# Reshaping an antibody Fv against a polymerase nucleotidyl transferase domain

The target is a polymerase nucleotidyl transferase domain-containing protein from the TACK group.

Target sequence: MTSSITVESVILFDSYARNQHGEWSDIDVLVISDKFENMNILERFRLMMEYKVGKIQAFAYTYRELVSMVKKGNPLALSALIEGKPLFLSSRVKRLIERAKQNYYRIGRTWHSK

Starting Fv, with heavy chain (HC) and light chain (LC) each numbered sequentially: VH: QVQLQESGAEVMKPGASVKISCKATGYSFTSDYYEWVKQRPGHGLEWIGEILPFLGSTYYNEKFKGKATFTADTSSNTAYMQLSSLTSEDSAVYYCARLGPDFLYWGQGTTLTVSS VL: DIELTQSPATLSVTPGDSVSLSCRASQSVDNYLHWYQQKSHESPRLLIKYASTLHSGIPSRFSGSGSGTDFTLSINSVETEDFGMYFCQQLYSLPITFGGGTKLEIK

Modelled complex:
């Protein structure tokens, strides 16, 4: 995810989501970049497919979208931010991780507000 | 680019309260962190705290708890800091700043003078 | 709180000299260390982000180095517009903290 677009943060995680073939992904990656602002979901998916390696699934969002997902308790965002392994973090995404950890916890497969 | 416009200079008496505004233009207000910083001659820069309007969350430096209160008005894209129980030690330039991906985007500063 | 200690407090130099400014953190901030310039009656201006990345529009005579606890801002061949205050700032953890500053002044 390094040569074609400027990325703000990259986080490895387990989303517990199945791929299109009904198989569980071994590794998921969250990619944050404001360069996605002018891309619809399909355009982002096609771009991420160009960088797919093995069973890695990439999820592309802007920072503003990520903040909104945290407010709404989106499981993909919370799994990435709270349980993921960051590869690179901007300062504001690092801060958002801290806020997500303060406000949510998991029981089983379900995220709950604190 | 993002621009932050703070309210004008204030002269206040000890014991009063003051509310400093920070209006954002050219970018979405609610999803960014807004930082507040105090600068006195000879004392450098001190972080007061921050607000993230979209989550409704605030964080205060322990040194400023009880002194500063943050609010935001998303309809006007404006963050506010209220300073209470003013003393001469509150005389300073107060900056608001937006946390971007890489660094802070600073307002022009608001000079507060507390005269006794 | 992470304390940032800047040295020296003042550097007196002649235009054309090269200088280095030090910032030491009381604990590791990885590379979440930024350098700002502040001239009288102005807000801070970003020079270097993430310890070593030159901000867009900043002259290449500015450079930064270091990681963890020890950081350096270097100015190669100081120009007259470079005189002013220089601050380091960490964004690693709350509270955000700043160094006490180094004043760069004409000899």
């Amino acid at each position: 995810m390094t040569s074609s677009i400027t990325v703000e943060s990259v986080i490895l995680f387990d989303s517990y989501a199945r791929n299109q073939h009904g198989e569980w992904s071994d590794i998921d990656v969250l990619v944050i970049s404001d360069k996605f602002e002018n891309m619809n979901i399909l355009e982002r998916f096609r771009l991420m497919m160009e960088y797919k390696v093995g069973k890695i699934q990439a999820f592309a969002y802007t920072y503003r979208e990520l903040v909104s997902m945290v407010k709404k308790g989106n499981p993909l965002a919370l799994s990435a931010l709270i349980e993921g392994k960051p590869l690179f973090l901007s300062s504001r995404v690092k801060r958002l991780i801290e806020r997500a950890k303060q406000n949510y916890y998991r029981i089983g497969r379900t995220w709950h507000s604190k | 680019q993002v621009q932050l416009q703070e309210s004008g200079a204030e002269v206040m008496k000890p014991g009063a309260s003051v509310k400093i505004s920070c209006k954002a233009t050219g970018y979405s207000f609610t999803s960014d962190y807004y930082e507040w910083v105090k600068q006195r001659p000879g004392h450098g820069l001190e972080w007061i705290g921050e607000i993230l309007p979209f989550l409704g969350s605030t964080y205060y430096n322990e040194k400023f708890k009880g002194k500063a209160t943050f609010t935001a008005d998303t309809s006007s894209n404006t963050a506010y800091m209220q300073l209470s129980s003013l003393t001469s030690e509150d005389s300073a330039v107060y900056y608001c700043a937006r946390l971007g991906p890489d660094f802070l985007y600073w307002g022009q500063g608001t000079t507060l003078t507390v005269s006794s | 709180d992470i304390e940032l200690t800047q040295s020296p407090a003042t550097l007196s130099v002649t235009p054309g000299d090269s200088v280095s400014l030090s910032c030491r953190a009381s604990q590791s901030v990885d590379n979440y260390l930024h350098w700002y310039q502040q001239k009288s009656h102005e807000s801070p201006r970003l020079l270097i982000k993430y310890a070593s990345t030159l901000h867009s529009g900043i002259p290449s005579r500015f450079s930064g180095s270091g990681s963890g606890t020890d950081f350096t801002l270097s100015i190669n061949s100081v120009e007259t517009e470079d005189f002013g205050m220089y601050f380091c700032q960490q964004l690693y953890s709350l509270p955000i903290t700043f160094g006490g500053g180094t004043k760069l002044e004409i000899k």

All structures and binding effects here are computed predictions, not laboratory measurements.

## 1. LC Y50Q and L91V

LC Y50 hydrogen-bonds to the backbone of target S91, and LC L91 rests against the same serine. Following these substitutions, the Fv is predicted to bind about as tightly as the starting design, which remains the template.

V91 keeps its contact, while Q50 only grazes target L89. New hydrogen bonds from HC P101 and D102 to the target backbone may offset the lost one.

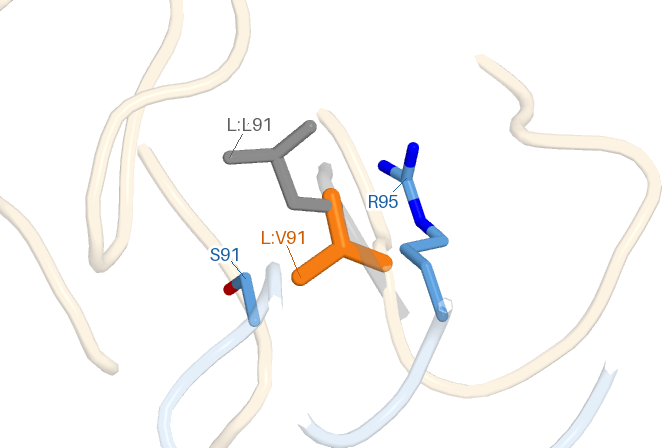
LC L91V near target S91 and R95, with the old side chain gray, the new one orange and target residues blue. Each close-up shows one of several predicted models, with close polar atoms joined by dashes; only those that persist from model to model count as bonds in the text.

## 2. HC S31T and P101Y

HC S31 hydrogen-bonds through its backbone to target Y63 and touches R64; HC P101 lies against target E8 and R92. With the template as the baseline, the pair raises predicted affinity and is carried forward.

T31 adds contact with target V67, plausibly through its extra methyl group. Y101 keeps only E8, but HC Y33 picks up target R92 and L96, and an unfavorable approach between HC R98 and target R92 disappears. Either substitution could be responsible.

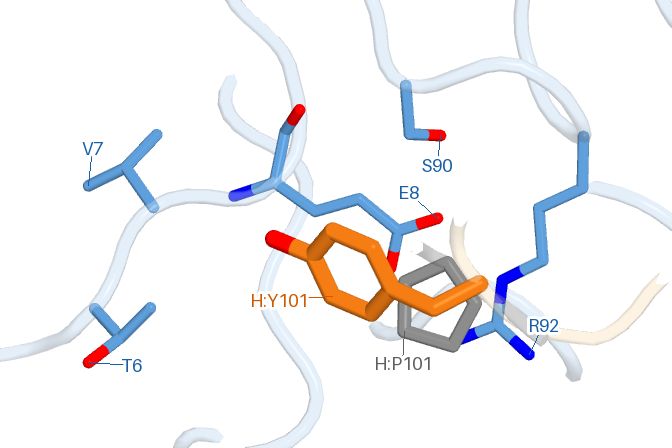
HC P101Y near target E8, S90 and R92.

## 3. HC L55F and T58L

HC L55 nestles against target V67, V70 and K71, while HC T58 brushes Q102. The predicted outcome is a loss of affinity.

F55 loses V67, L58 only skims target R99, and HC R98 again approaches target R92. A flat ring may fit this patch less well than leucine.

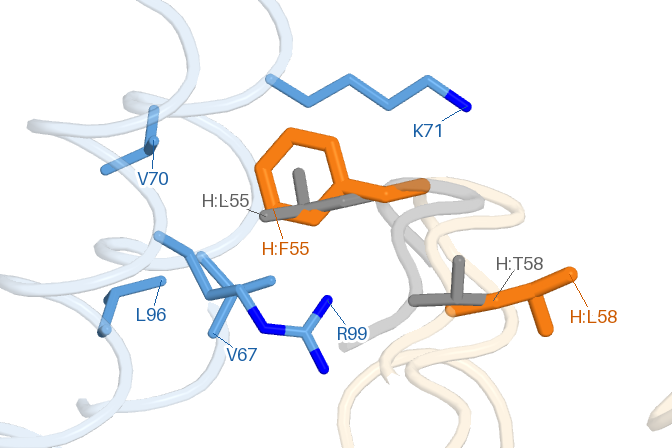
HC L55F and T58L near target V67, V70, K71 and R99.

## 4. HC S28W, L55W, S57W and L99W

On the HC, S28 grazes target R64, L55 covers the V67 patch, S57 hydrogen-bonds to target R99, and L99 touches target S91 and R95. In the model, four tryptophans appear to compromise binding severely.

No reliable bound arrangement emerges. Excess bulk is a reasonable guess, though no single position can be blamed.

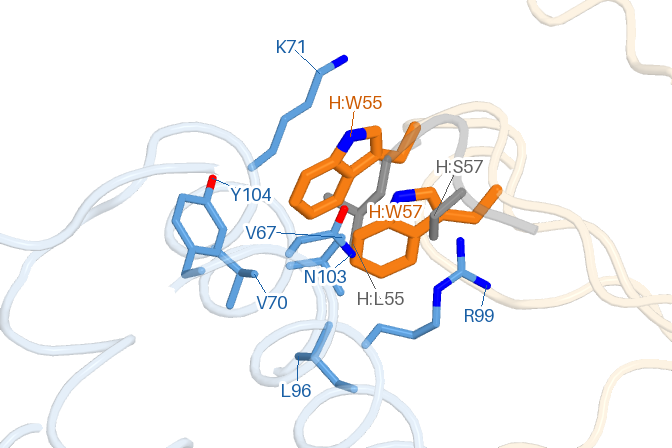
HC L55W and S57W near target V67, K71 and R99.

## 5. HC F29D and Y33F, LC S52T and Y92N

HC F29 and LC S52 make no lasting target contact. HC Y33 lies against target R92 and R95 and hydrogen-bonds to the L96 backbone; LC Y92 touches target K94 and bonds to it through its own backbone. Predicted binding moves upward, and this variant becomes the template.

D29 forms a salt bridge with target R64. F33 gives up the hydrogen bond but spans target R92, R95 and R99. N92 retains little contact with K94, and T52 stays clear. The new charge pair is an attractive explanation, though it is not tested alone.

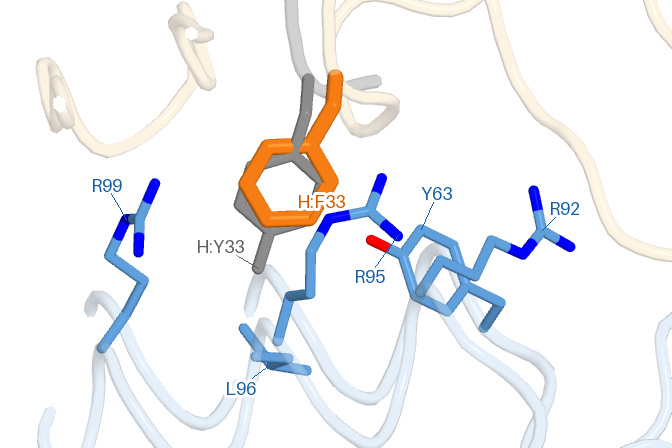
HC Y33F near target R92, R95, L96 and R99.

## 6. HC Y59G and G100D

HC Y59 and G100 have only glancing contact with target R99 and R92, respectively. With both replaced, the Fv is expected to bind as tightly as the template, which stays.

Both contacts remain marginal. D100 forms no salt bridge, suggesting that an acid needs the right geometry to benefit from a nearby arginine.

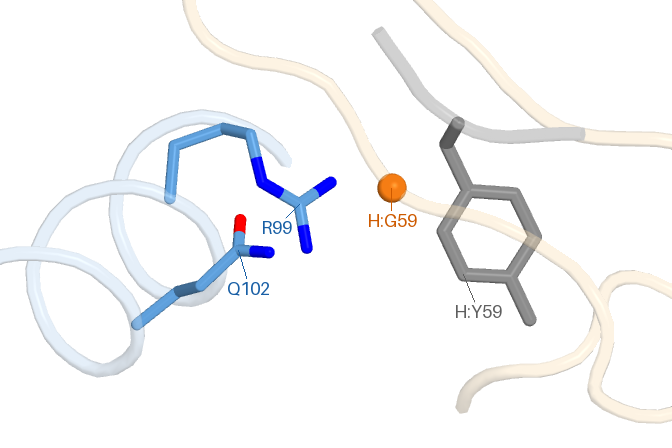
HC Y59G near target R99 and Q102.

## 7. HC E35W and E50W

Both HC glutamates form salt bridges with target R95, and E50 also pairs with R99. Relative to the template, these substitutions sharply lower predicted affinity.

The model finds no convincing complex. Removing both charges and crowding the arginines with large rings probably dismantles a central anchor.

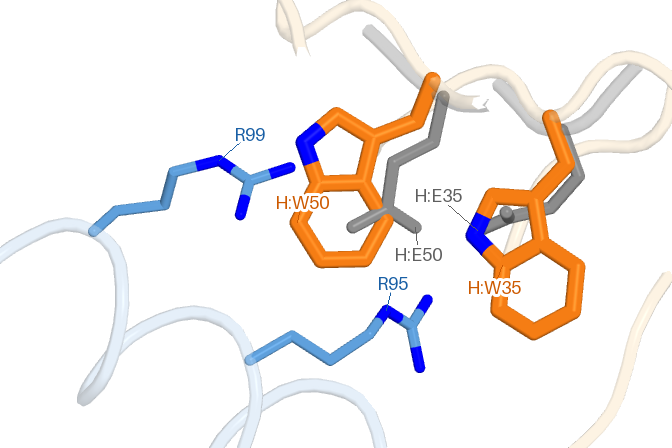
HC E35W and E50W near target R95 and R99, with the variant laid onto the earlier design's pose.

## 8. HC T31Q and Y59L

HC T31 contacts target Y63, R64 and V67, while HC Y59 skims R99. The prediction is a drop in affinity.

Q31 keeps those contacts and adds hydrogen bonds to R64, and L59 stays peripheral. The contacts do not explain the decline: more hydrogen bonds need not make a better design.

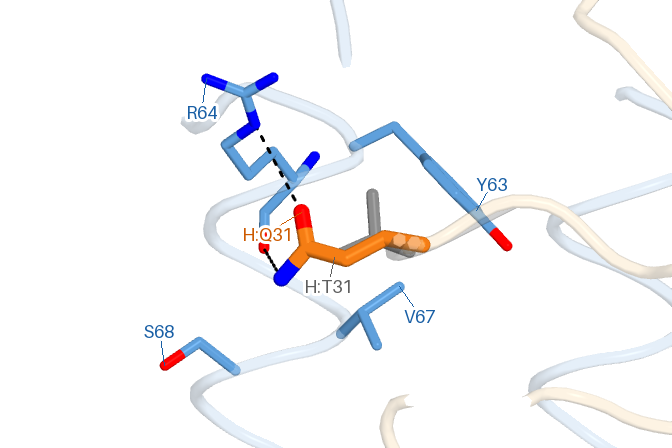
HC T31Q near target Y63, R64 and V67.

## 9. HC L52Y and LC Y32I

HC L52 lightly touches target V67 and L96. LC Y32 hydrogen-bonds to the target L89 backbone and leans on S91 and K94. Computationally, this pair appears to weaken binding greatly.

Y52 presses against V67, but I32, shorter and without a hydroxyl, keeps only a trace of contact with S91. The salt bridge from HC D32 to target R92 and some HC F54 contacts also vanish, suggesting a wider disturbance.

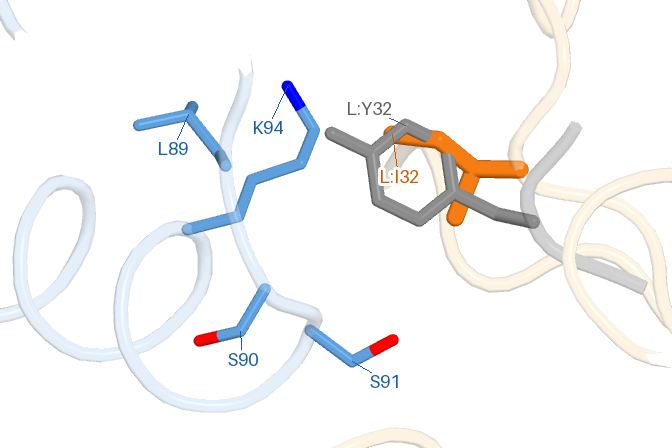
LC Y32I near target L89, S91 and K94.

## 10. HC F54Y and LC Y50L

HC F54 lies across target V67, S68 and K71, with a backbone hydrogen bond to K71. LC Y50 bonds to the target S91 backbone. Predicted binding holds level, and the template is unchanged.

Y54 reproduces the phenylalanine's contacts, while L50 leaves the interface. As in variant 1, the LC Y50 hydrogen bond looks dispensable.

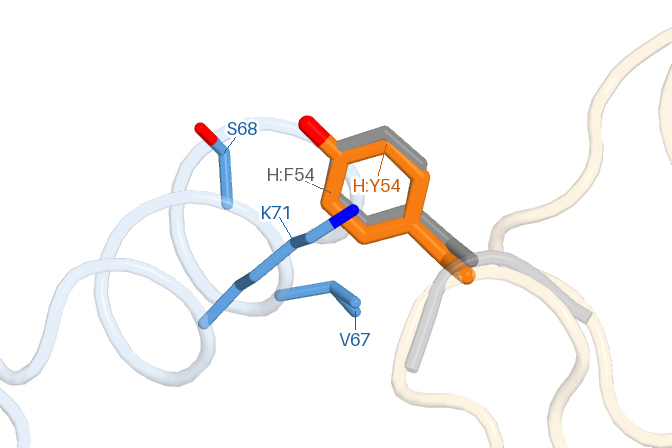
HC F54Y near target V67, S68 and K71.

## 11. HC S57I and T58I

HC S57 touches and hydrogen-bonds to target R99, which HC T58 just reaches. After these substitutions, the Fv is predicted to bind far less tightly.

I57 still touches R99 but cannot offer a side-chain hydrogen bond, and I58 makes no stable contact. Two branched, nonpolar side chains may suit this polar edge poorly or strain the loop.

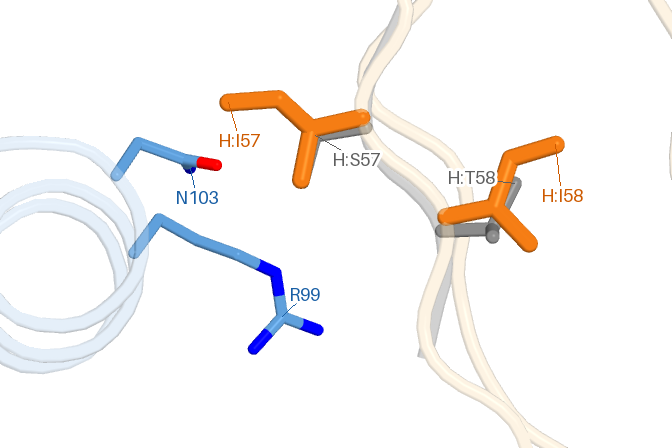
HC S57I and T58I near target R99 and N103.

## 12. HC T30D and L104H

Neither HC T30 nor HC L104 consistently touches the target. Against the template, the pair increases computed affinity and is carried forward.

The new residues make no steady contact either, so the cause is unclear. Extra negative charge facing an arginine-rich surface is one possibility.

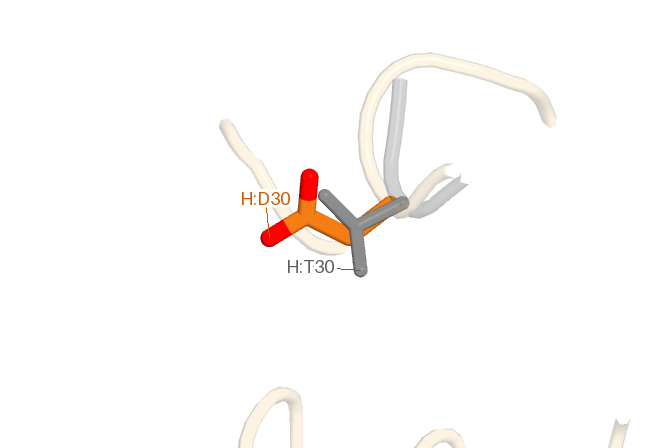
HC T30D, with no target residue close enough to be drawn.

## 13. HC D32Y and Y101E

HC D32 forms a salt bridge with target R92, and HC Y101 covers target T6, E8 and S90. The modelled result is reduced affinity.

Y32 offers R92 only a hydrogen bond, while E101 loses T6 and S90 and puts a negative charge beside E8. Both changes plausibly worsen the charge match.

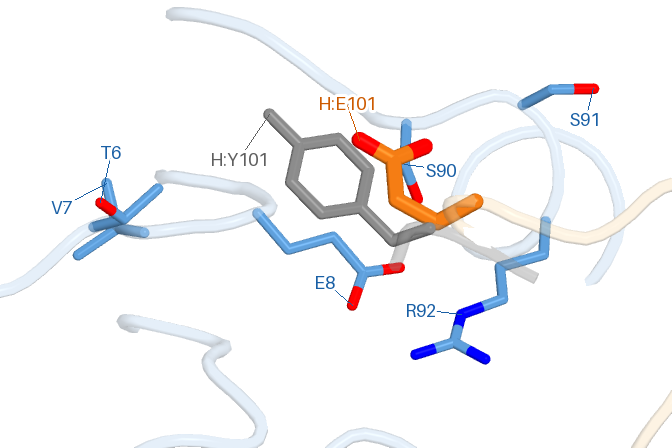
HC Y101E near target T6, E8 and S90.

## 14. HC F54Y and Y101W

HC F54 sits on target V67, S68 and K71, and HC Y101 on T6, E8 and S90. In the prediction, the pair appears neutral, so the template stands.

Y54 adds a hydrogen bond to S68, and HC D30 pairs with target R64, while W101 loses T6. Both sites seem to tolerate a different aromatic ring.

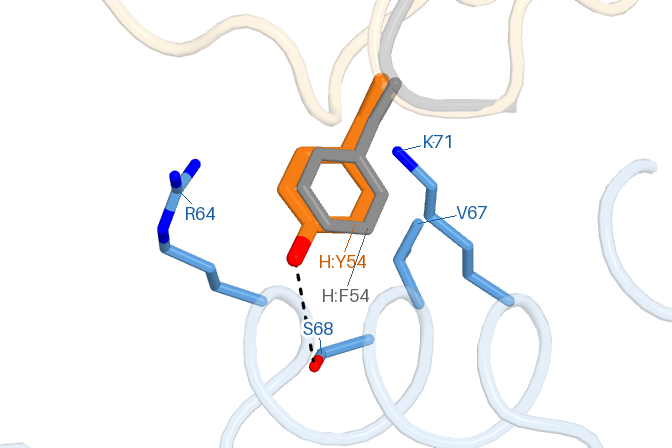
HC F54Y near target V67, S68 and K71.

## 15. HC S28T and D32Y

HC S28 has no persistent target contact, whereas HC D32 pairs with target R92. Predicted binding goes steeply downward.

T28 stays off the target, Y32 again trades the salt bridge for a hydrogen bond, and LC Y32 loses its contact with target S91. Recurring in two weaker variants, HC D32Y is the likelier culprit, though the contacts do not explain why this drop is larger.

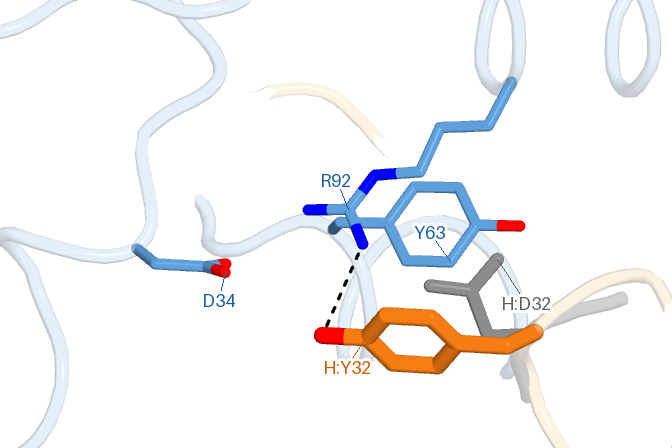
HC D32Y near target Y63 and R92.

## 16. HC D32G and Y59K

HC D32 supplies the salt bridge to target R92, and HC Y59 grazes R99. With these substitutions, the Fv is expected to bind less tightly.

G32 loses touch with the target, and HC T31 loses its bond to target Y63. K59 lies against R99, bringing positive charges together. The missing acid is again a suspect, but the lysine may contribute.

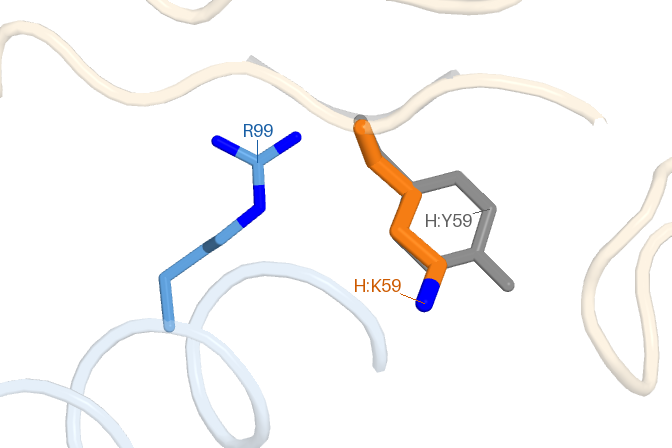
HC Y59K near target R99.

## 17. HC S57N and LC L94F

HC S57 hydrogen-bonds to target R99, and LC L94 brushes R95 and R99. Compared with the template, the pair lowers predicted affinity.

N57 still touches R99 but bonds to target Q102 and N103 instead, while F94 settles against R95. As in variant 11, losing the serine's bond to R99 may matter, although the second substitution clouds the picture.

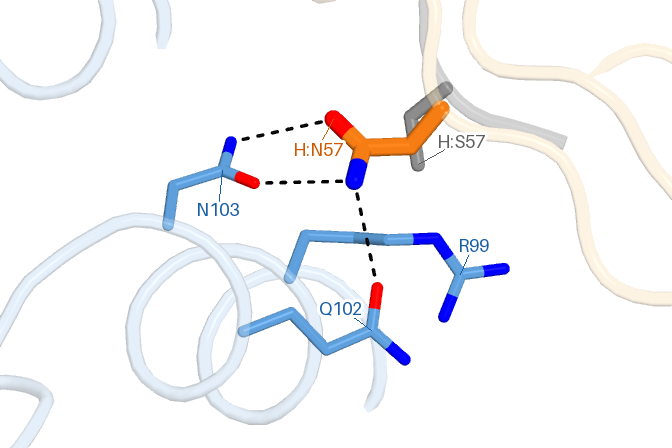
HC S57N near target R99, Q102 and N103.

## What this target wants

The best design is variant 12, carrying HC F29D, T30D, S31T, Y33F, P101Y and L104H with LC S52T and Y92N. Its predicted binding is far better than the starting design's, and its interface is modelled with confidence.

Final sequence: VH: QVQLQESGAEVMKPGASVKISCKATGYSDDTDFYEWVKQRPGHGLEWIGEILPFLGSTYYNEKFKGKATFTADTSSNTAYMQLSSLTSEDSAVYYCARLGYDFHYWGQGTTLTVSS VL: DIELTQSPATLSVTPGDSVSLSCRASQSVDNYLHWYQQKSHESPRLLIKYATTLHSGIPSRFSGSGSGTDFTLSINSVETEDFGMYFCQQLNSLPITFGGGTKLEIK

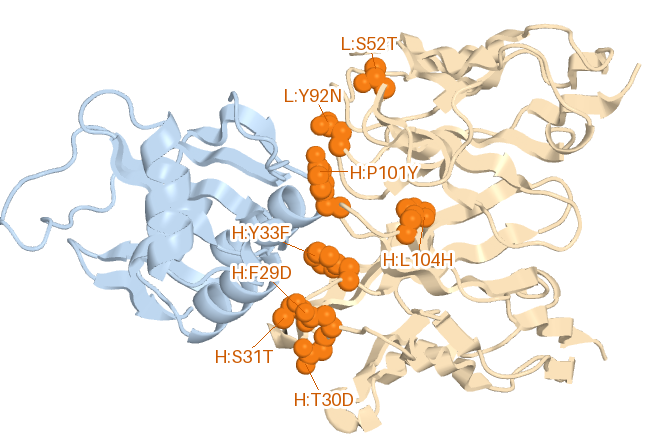
The final complex, with the target pale blue, the binder pale orange and side chains that differ from the start as orange spheres.

The predictions favor well-placed acids facing the target's arginines: HC D29 for R64, HC D32 for R92, and HC E35 and E50 for R95, with E50 also reaching R99. They also favor a small hydroxyl at HC 57 for target R99.

Around these charges, the preferred designs have aromatic rings at HC 33 against the arginines, HC 54 over target V67, S68 and K71, and HC 101 beside target E8. Threonine at HC 31 and leucine at HC 55 meet target V67, while tyrosine at LC 32 reaches the target L89 backbone. LC 50 looks more forgiving.

The predictions argue against removing the salt-bridging acids, placing like charges beside target E8 or R99, putting larger nonpolar residues at HC 57 and 58, and crowding the interface with tryptophans. Because every variant combines substitutions, these individual preferences remain inferences.